# Tuning a minibinder against a Nudix hydrolase

The target is a Nudix hydrolase domain-containing protein from Flavobacteriales.

Target sequence: MITQFNIRVYALAEHHGKILILKEPFMNQMIYKFPGGGLEFGEGTLDCLKREFKEELNLEIEEIEHLYTQEDFIETQMKPDKQLFLVYYKAKIKNIQDLKILDSNIEEIKWVKPKELNPNLFSLPVDKVVLKKLFF

Starting binder: MTEEELREKAKKRAEKISDDQIDEMLQFFSESEVLRELIEALRSVSDDPEEAEEMAKKMLAEVTKSEDERLYAYLFALIEIASR

Modelled complex:
């Protein structure tokens, strides 16, 4: 029985026409994700994005625009008591010269032109929806 | 690596996984994907493939019934370590 939400906020962050993505090892493979994380009590979604970018990458973001809010129910496959809820933004990176990988789970960052993003490399179903909306 | 060594390393790794990281991991993988990886991980330390499969099914079932979500951190750590 679902009794709580798992609210996560992500951003497609641009610099010089390319989008920042994170490459992380998970189990015996590599997955890709956008920067972001879980919404904490006492903050809004923009606060969450700014906090996560600073914590993970030592980056500040600006020109933050809403991109997509999850519209369909997505069952979490292993946590039957939580319902996933995802919000996506677009943003620009303010201080690229200060980029530093601070999260030990991040193996590599990649800069990808929007049209070269491969939805099949992303784990979340909503990531694939967001990518399709951007290009189709 | 022996089964005991695998379990000890997995316990230490799981202690470092935050609740936020556990939540994120659980969004990415279905129970069937976790089960498959658990079977492979246990085969790395077991001579009996049927025993590895039964053990993996039991472990996953116990974790999914538990109210203690940190047990997922142990399963993920076990898979991660055994896969290397």
């Amino acid at each position: 029985m679902i009794t709580q939400f798992n609210i996560r906020v992500y951003a497609l962050a641009e610099h010089h026409g390319k989008i920042l993505i994170l490459k992380e090892p998970f189990m015996n493979q590599m997955i890709y994700k956008f920067p972001g994380g879980g919404l904490e009590f006492g903050e809004g979604t923009l606060d969450c994005l700014k906090r996560e970018f600073k914590e993970e990458l030592n980056l500040e973001i600006e020109e933050i625009e809403h991109l997509y809010t999850q519209e369909d129910f997505i069952e979490t496959q292993m946590k039957p008591d939580k319902q996933l809820f995802l919000v996506y933004y677009k943003a620009k990176i303010k201080n690229i010269q200060d980029l530093k990988i601070l999260d030990s789970n991040i193996e590599e960052i990649k800069w990808v032109k929007p049209k070269e993003l491969n939805p099949n490399l992303f784990s979340l179903p909503v990531d694939k929806v967001v990518l399709k909306k951007l290009f189709f | 690596m022996t089964e005991e060594e695998l379990r000890e390393k997995a316990k230490k790794r799981a202690e470092k996984i935050s609740d936020d990281q556990i939540d994120e991991m659980l969004q990415f993988f279905s129970e069937s994907e976790v089960l498959r990886e658990l079977i492979e991980a246990l085969r790395s330390v077991s001579d009996d493939p049927e025993e590895a499969e039964e053990m993996a099914k039991k472990m996953l079932a116990e974790v999914t019934k538990s109210e203690d979500e940190r047990l997922y951190a142990y399963l993920f750590a076990l898979i991660e370590i055994a896969s290397r």

Nothing here is measured: every structure and every effect on binding is a computed prediction.

## 1. Q21R and E67K

Q: With the starting binder as the reference, what do Q21R and E67K do?

A: The mutant ranks better and becomes the reference. On binder helix 2, Gln21 hydrogen-bonds to target Asn105. Arginine keeps touching that residue and adds a salt bridge to target Glu24, a hydrogen bond to the Pro25 backbone and packing against Phe26. The binder's loop residue Lys67 only grazes target Asp81, so Arg21 seems the likelier contributor.

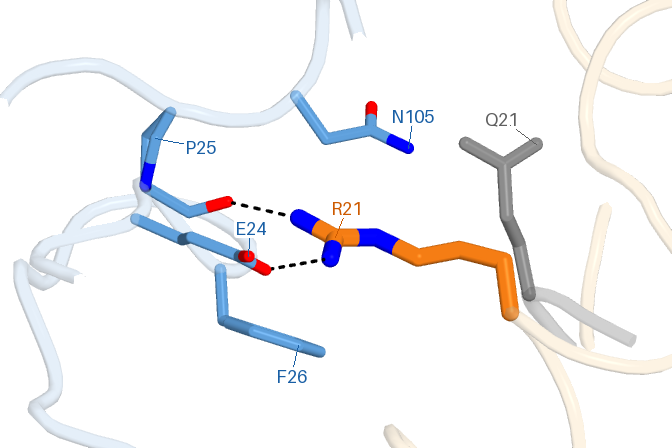
Q21R, with the old side chain gray, the new one orange, and target Glu24, Pro25, Phe26 and Asn105 blue. Dashes in these pictures mark polar contacts in a single prediction; the description keeps to bonds found in a majority of the models.

## 2. R21T and E33D

Q: How does the binder fare with R21T and E33D?

A: It ranks about the same, and the reference stays. Threonine trades the arginine's contacts for a hydrogen bond to target Asn105, while Asp33 on binder helix 3 brushes target Met27. New hydrogen bonds elsewhere, including binder Arg13 to target Asn105, may offset the missing salt bridge.

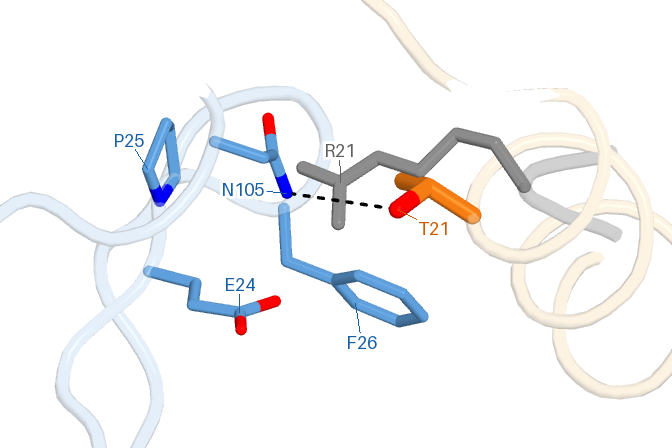
R21T beside target Glu24, Pro25, Phe26 and Asn105.

## 3. L26A, E31V and E80D

Q: What comes of combining L26A, E31V and E80D?

A: A predicted gain, and all three carry forward. Like the leucine, binder Ala26 touches target Met78, but it also meets Lys79 and forms backbone-to-backbone hydrogen bonds with Gln77 and Met78. A smaller side chain may let helix 2 approach this target loop. Binder Val31 keeps the glutamate's contact with target Met78, while shortening position 80 removes a contact with target Met27.

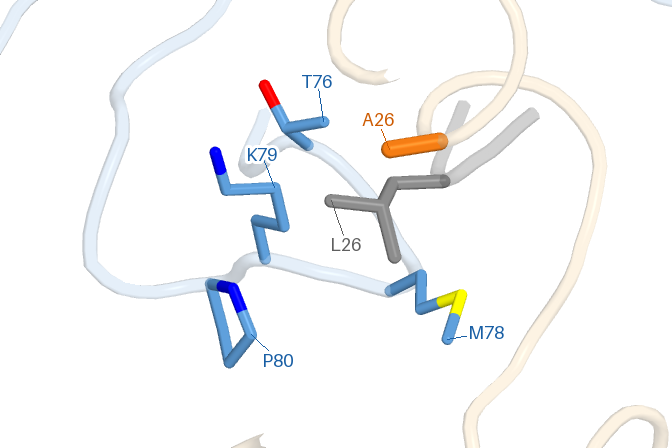
L26A against target Thr76, Met78, Lys79 and Pro80.

## 4. E69K and S83L

Q: On binder helix 5, what is the effect of E69K and S83L?

A: The mutant ranks worse and is dropped. Binder Glu69 pairs with target Lys79 and Lys82. Lysine pairs with target Asp81 instead, but brings positive charge toward those lysines, a plausible cost. Binder Leu83 still lies against target Asn28 without the serine's hydrogen bond, and binder Ala26 loses its backbone bonds to the target.

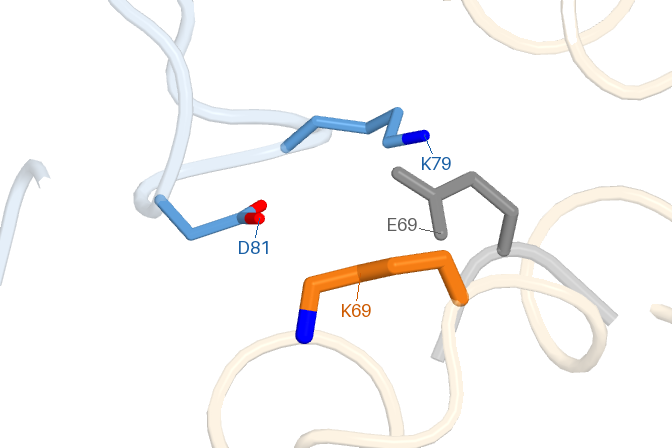
E69K near target Lys79 and Asp81, with the old binder laid onto the new pose.

## 5. E37V and T64I

Q: Where do the hydrophobic mutations E37V and T64I leave the design?

A: It scores above the reference and replaces it. On binder helix 4, Thr64 has no lasting target contact, whereas isoleucine rests on the nonpolar ring of target Pro80, which may explain the gain. Binder Val37 only skims target Met27, much as the glutamate does. Binder Val31 also engages target Gln77, although binder Ala26 gives up its backbone bonds to that loop.

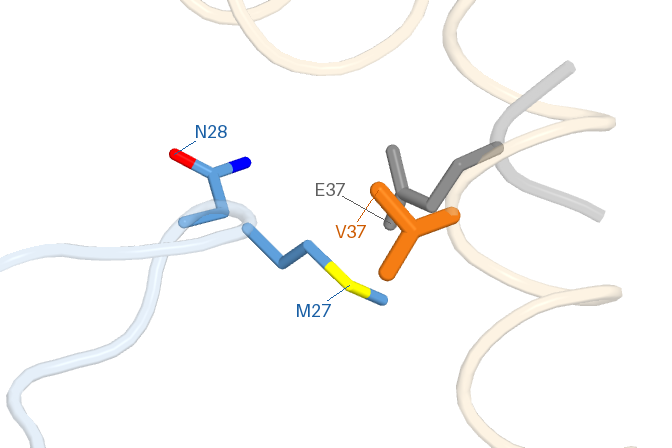
E37V next to target Met27 and Asn28.

## 6. M25Y and Q27E

Q: What happens when helix 2 takes M25Y and Q27E?

A: The pair is predicted to impair binding and is not kept. Binder Met25 touches target Phe26 and Ile31; tyrosine retains only Phe26. Binder Glu27 keeps the glutamine's contacts with target Tyr10, Leu84 and Leu124 and adds a salt bridge to Arg8. Burying a charge beside leucines may cost more than the bridge returns, though neither mutation is tested alone.

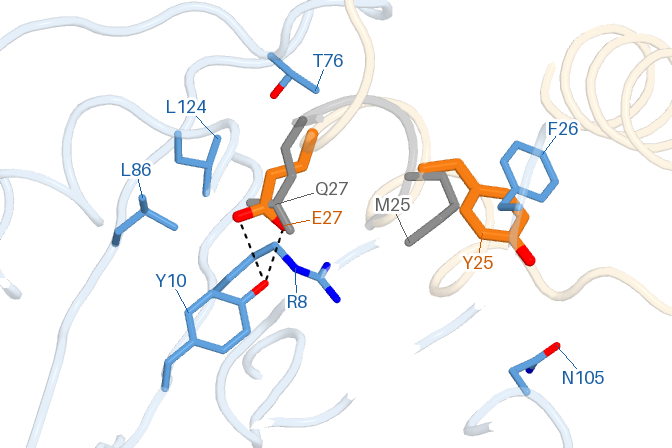
Q27E and M25Y among target residues including Arg8, Tyr10, Phe26 and Leu124.

## 7. R21Q, M25L, V63I and E69D

Q: How do R21Q, M25L, V63I and E69D add up?

A: The ranking hardly moves, so the reference stands. Binder Gln21 lacks the salt bridge to target Glu24, Leu25 keeps target Phe26 but not Ile31, and Asp69 pairs with target Lys79 but no longer Lys82. Binder position 63 stays off the interface. New hydrogen bonds from binder Asp80 and Ser83 to the target backbone may compensate.

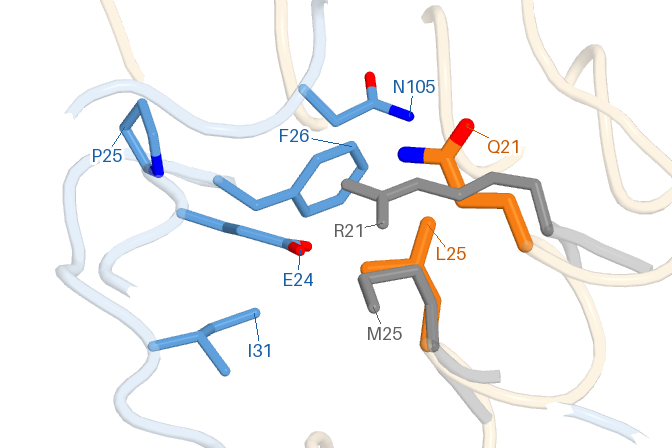
R21Q and M25L with target Glu24, Pro25, Phe26, Ile31 and Asn105.

## 8. D23T, A26I, Q27E and F28L

Q: What follows from D23T, A26I, Q27E and F28L, all on helix 2?

A: A large predicted loss, and none is kept. Binder Phe28 spans target Ile31, Lys33, Ser123 and Leu124, while leucine reaches only Leu124. Binder Thr23 cannot form the aspartate's salt bridge to target Lys82. On the binder, Ile26 adds bulk against target Met78, and Glu27 hydrogen-bonds to target Asn6 instead of Tyr10. Any of these could contribute.

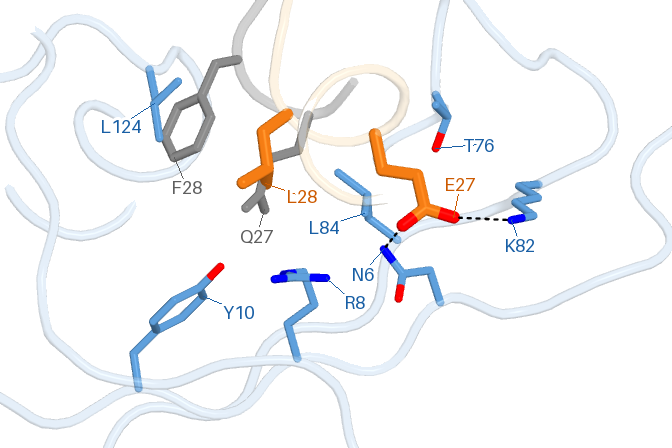
Q27E and F28L amid target residues including Asn6, Tyr10, Leu84 and Leu124.

## 9. I64V and I79L

Q: And the conservative pair I64V and I79L?

A: This mutant ranks about level with the reference, which stays. Binder Val64 still meets target Pro80, and binder Leu79 still meets target Met27. Both sites appear to tolerate a similar aliphatic side chain.

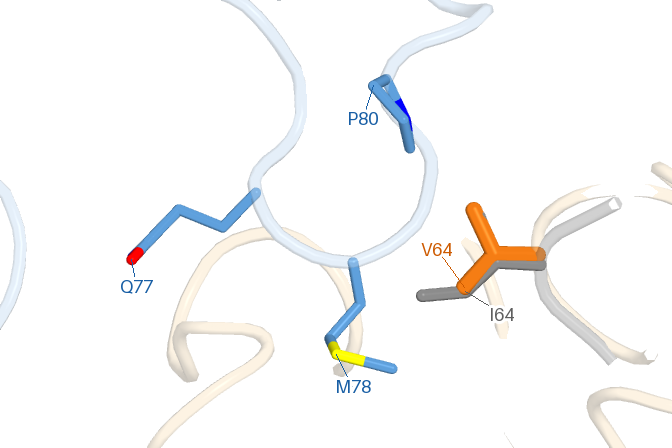
I64V beside target Gln77, Met78 and Pro80.

## 10. R21V, M25T, Y72W and I79L

Q: How does a mutant with R21V, M25T, Y72W and I79L compare?

A: It scores below the reference and is set aside. Binder Tyr72 hydrogen-bonds to the backbone of target Met78; tryptophan keeps the packing there but loses that bond. Binder Val21 forfeits the bridge to target Glu24, and binder Thr25 loses target Ile31. These losses may accumulate, even though binder Leu79 adds contact with target Phe26.

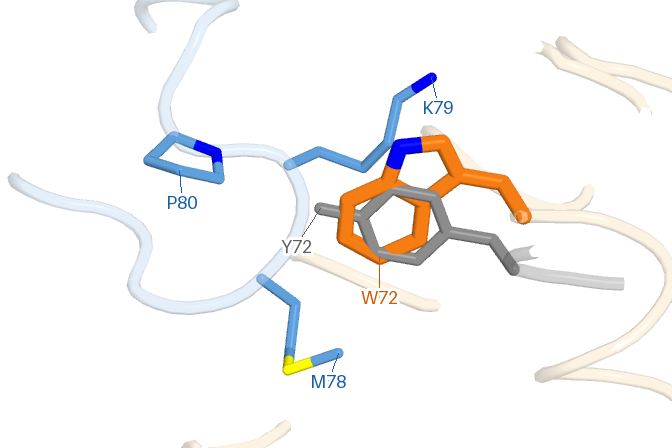
Y72W against target Met78, Lys79 and Pro80.

## 11. Q27A and S83L

Q: What do Q27A and S83L bring?

A: They are predicted to improve binding, and both join the reference. Binder Ala27 keeps target Leu84 but gives up the glutamine's contacts with Tyr10 and Leu124. Binder Leu83 touches target Asn28 as the serine does, and binder Asp80 gains a hydrogen bond to the backbone of target Met27. The contacts do not clearly explain the gain. S83L also appears in the lower-ranked mutant 4, which hints that E69K is the liability there.

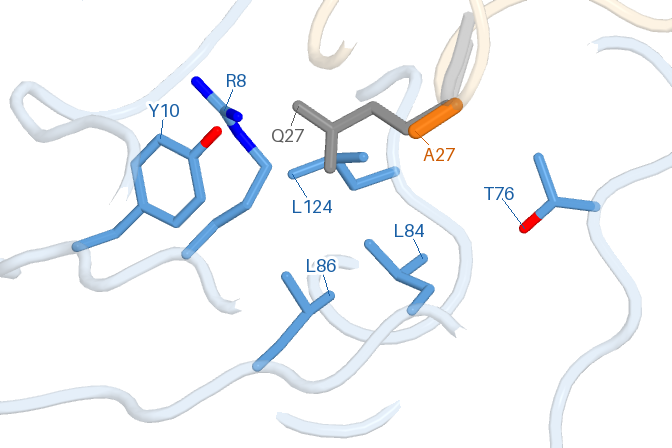
Q27A among target residues including Tyr10, Leu84 and Leu124.

## 12. D23E, A26Q, F28Y and F29M

Q: Where does the set D23E, A26Q, F28Y and F29M rank?

A: Far lower, so the reference holds. Binder Glu23 keeps the bridge to target Lys82, Gln26 adds hydrogen bonds around target Met78, and Tyr28 bonds to target Tyr10. However, binder Glu24 loses its own bond to Tyr10, its bridge to target Arg8 and its packing on target Lys33, perhaps displaced by the new hydroxyl. Binder Met29 also lacks the phenylalanine's contact with target Ile31.

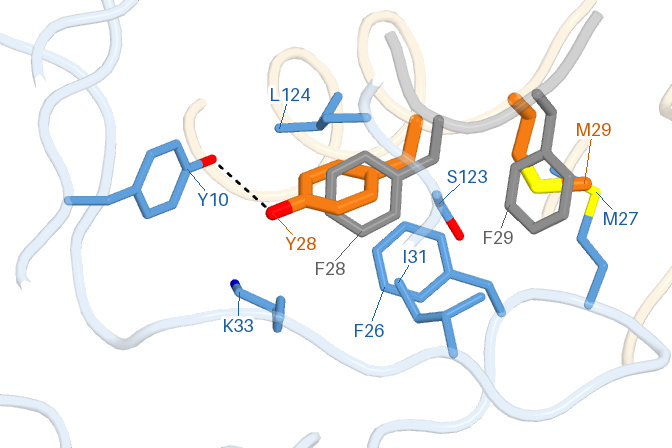
F28Y and F29M with target residues including Tyr10, Phe26, Ile31 and Lys33.

## 13. R21Q and A26Y

Q: What is predicted for R21Q with A26Y?

A: The mutant ranks far worse and is discarded. Binder Ala26 touches only target Lys79, while tyrosine also reaches Asn6, Thr76, Met78 and Lys82. Yet binder Glu24, Met25 and Phe76 all lose packing, suggesting that the ring shifts the fit. Binder Gln21 loses the bridge to target Glu24, but mutant 7 tolerates that, so suspicion falls mainly on the tyrosine.

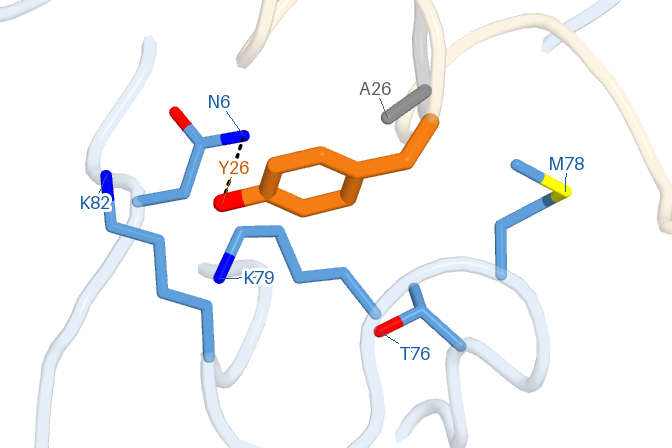
A26Y amid target Asn6, Thr76, Met78, Lys79 and Lys82.

## 14. D20E and L83Y

Q: How does the design respond to D20E and L83Y?

A: With a predicted loss; neither carries forward. Binder Glu20 keeps the aspartate's bridge to target Arg8, remains near the like-charged Glu52 and adds a bond to the Gly38 backbone. Binder Tyr83 still touches target Asn28. The cost may lie elsewhere: binder Glu24 loses its bond to target Tyr10 and packing on Lys33, and binder Met25 leaves target Ile31.

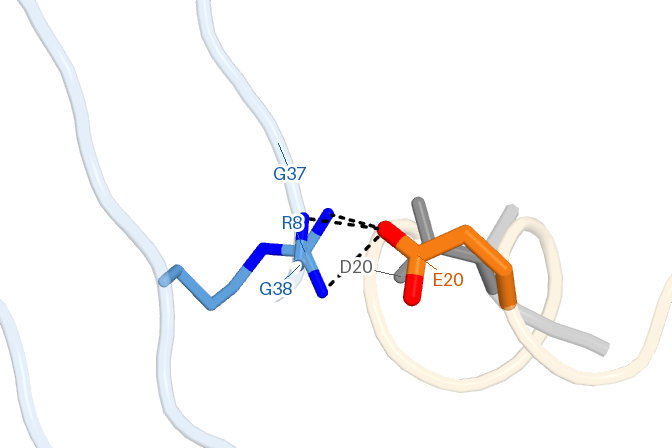
D20E near target Arg8, Gly37 and Gly38.

## 15. R21Q and I64T

Q: What if R21Q comes with I64T?

A: This mutant scores far below the reference and is dropped. Binder Gln21 loses the bridge to target Glu24 and only grazes Asn105. Binder Thr64 replaces the isoleucine's packing on target Pro80 with glancing contacts. Since mutants 7 and 9 tolerate Gln21 and Val64, polarity at position 64 is a plausible cause, alone or with the lost bridge.

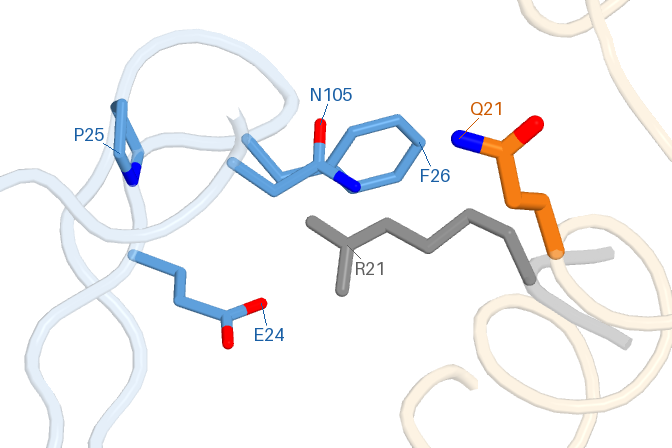
R21Q beside target Glu24, Pro25, Phe26 and Asn105.

## 16. A27D and I79N

Q: What do the polar mutations A27D and I79N do?

A: They are predicted to impair binding greatly, and the reference stays. Binder Asp27 still touches target Leu84 and gains a hydrogen bond to Asn6, while binder Asn79 still touches target Met27. Both now press polar groups against nonpolar side chains, probably shedding water with too little in return.

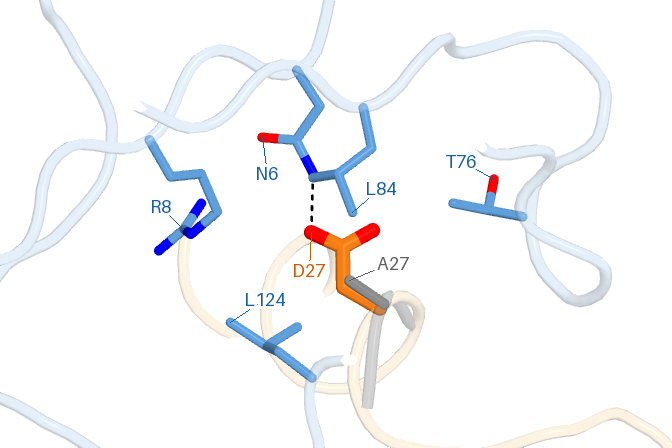
A27D with target Asn6, Arg8, Thr76, Leu84 and Leu124.

## 17. I17F, M25L, F28I and Y72I

Q: How do I17F, M25L, F28I and Y72I fare together?

A: The mutant ranks higher and becomes the reference. In a binder loop, Ile17 makes no lasting target contact, whereas phenylalanine reaches target Phe26, as binder Asp80 now does. The other mutations trim contacts: Leu25 loses target Ile31, Ile28 loses target Lys33, and Ile72 keeps target Lys79 but leaves Met78. The new aromatic contact may drive the gain, but no mutant isolates it.

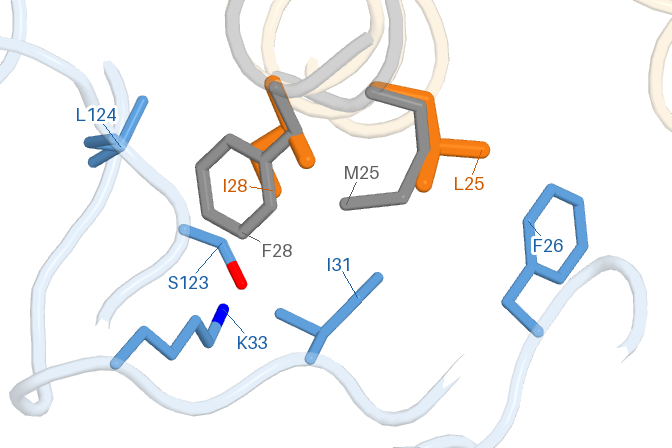
F28I and M25L against target Phe26, Ile31, Lys33, Ser123 and Leu124.

## What this target wants from a binder

Mutant 17 is the best design overall, ranking far better than the start, with a confidently predicted interface.

Final binder: MTEEELREKAKKRAEKFSDDRIDELAAIFSVSEVLRVLIEALRSVSDDPEEAEEMAKKMLAEVIKSKDERLIAYLFALIDIALR

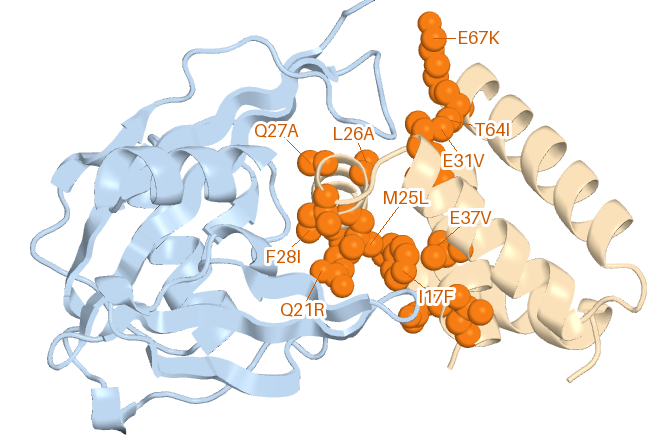
The final complex, with the target pale blue, the binder pale orange and side chains that differ from the start as orange spheres.

The predictions favor nonpolar cover over two target patches. Binder Phe17, Leu25, Phe29, Val37, Phe76 and Ile79 surround target Phe26 and Met27. Binder Val31, Val34, Leu60, Ile64 and Ile72 line the target loop from Met78 to Pro80. Position 28 also suits a hydrophobic side chain, isoleucine or phenylalanine, that spans target Ile31, Ser123 and Leu124.

Around these patches, they favor matched charges: binder Asp20 with target Arg8, binder Glu24 with target Arg8 and Lys33, and binder Asp23 and Glu69 with target Lys82. Binder Arg21 pairs with target Glu24, although some mutants lose that bridge without ranking lower.

At binder positions 26 and 27, the predictions favor alanine, which likely lets the backbone approach target Gln77 and Met78. Because the mutations come in groups, the things to avoid are inferences: bulk at 26, acids at 27, polar side chains at 64 and 79, positive charge at 69, and new contacts that come at the expense of binder Glu24's network.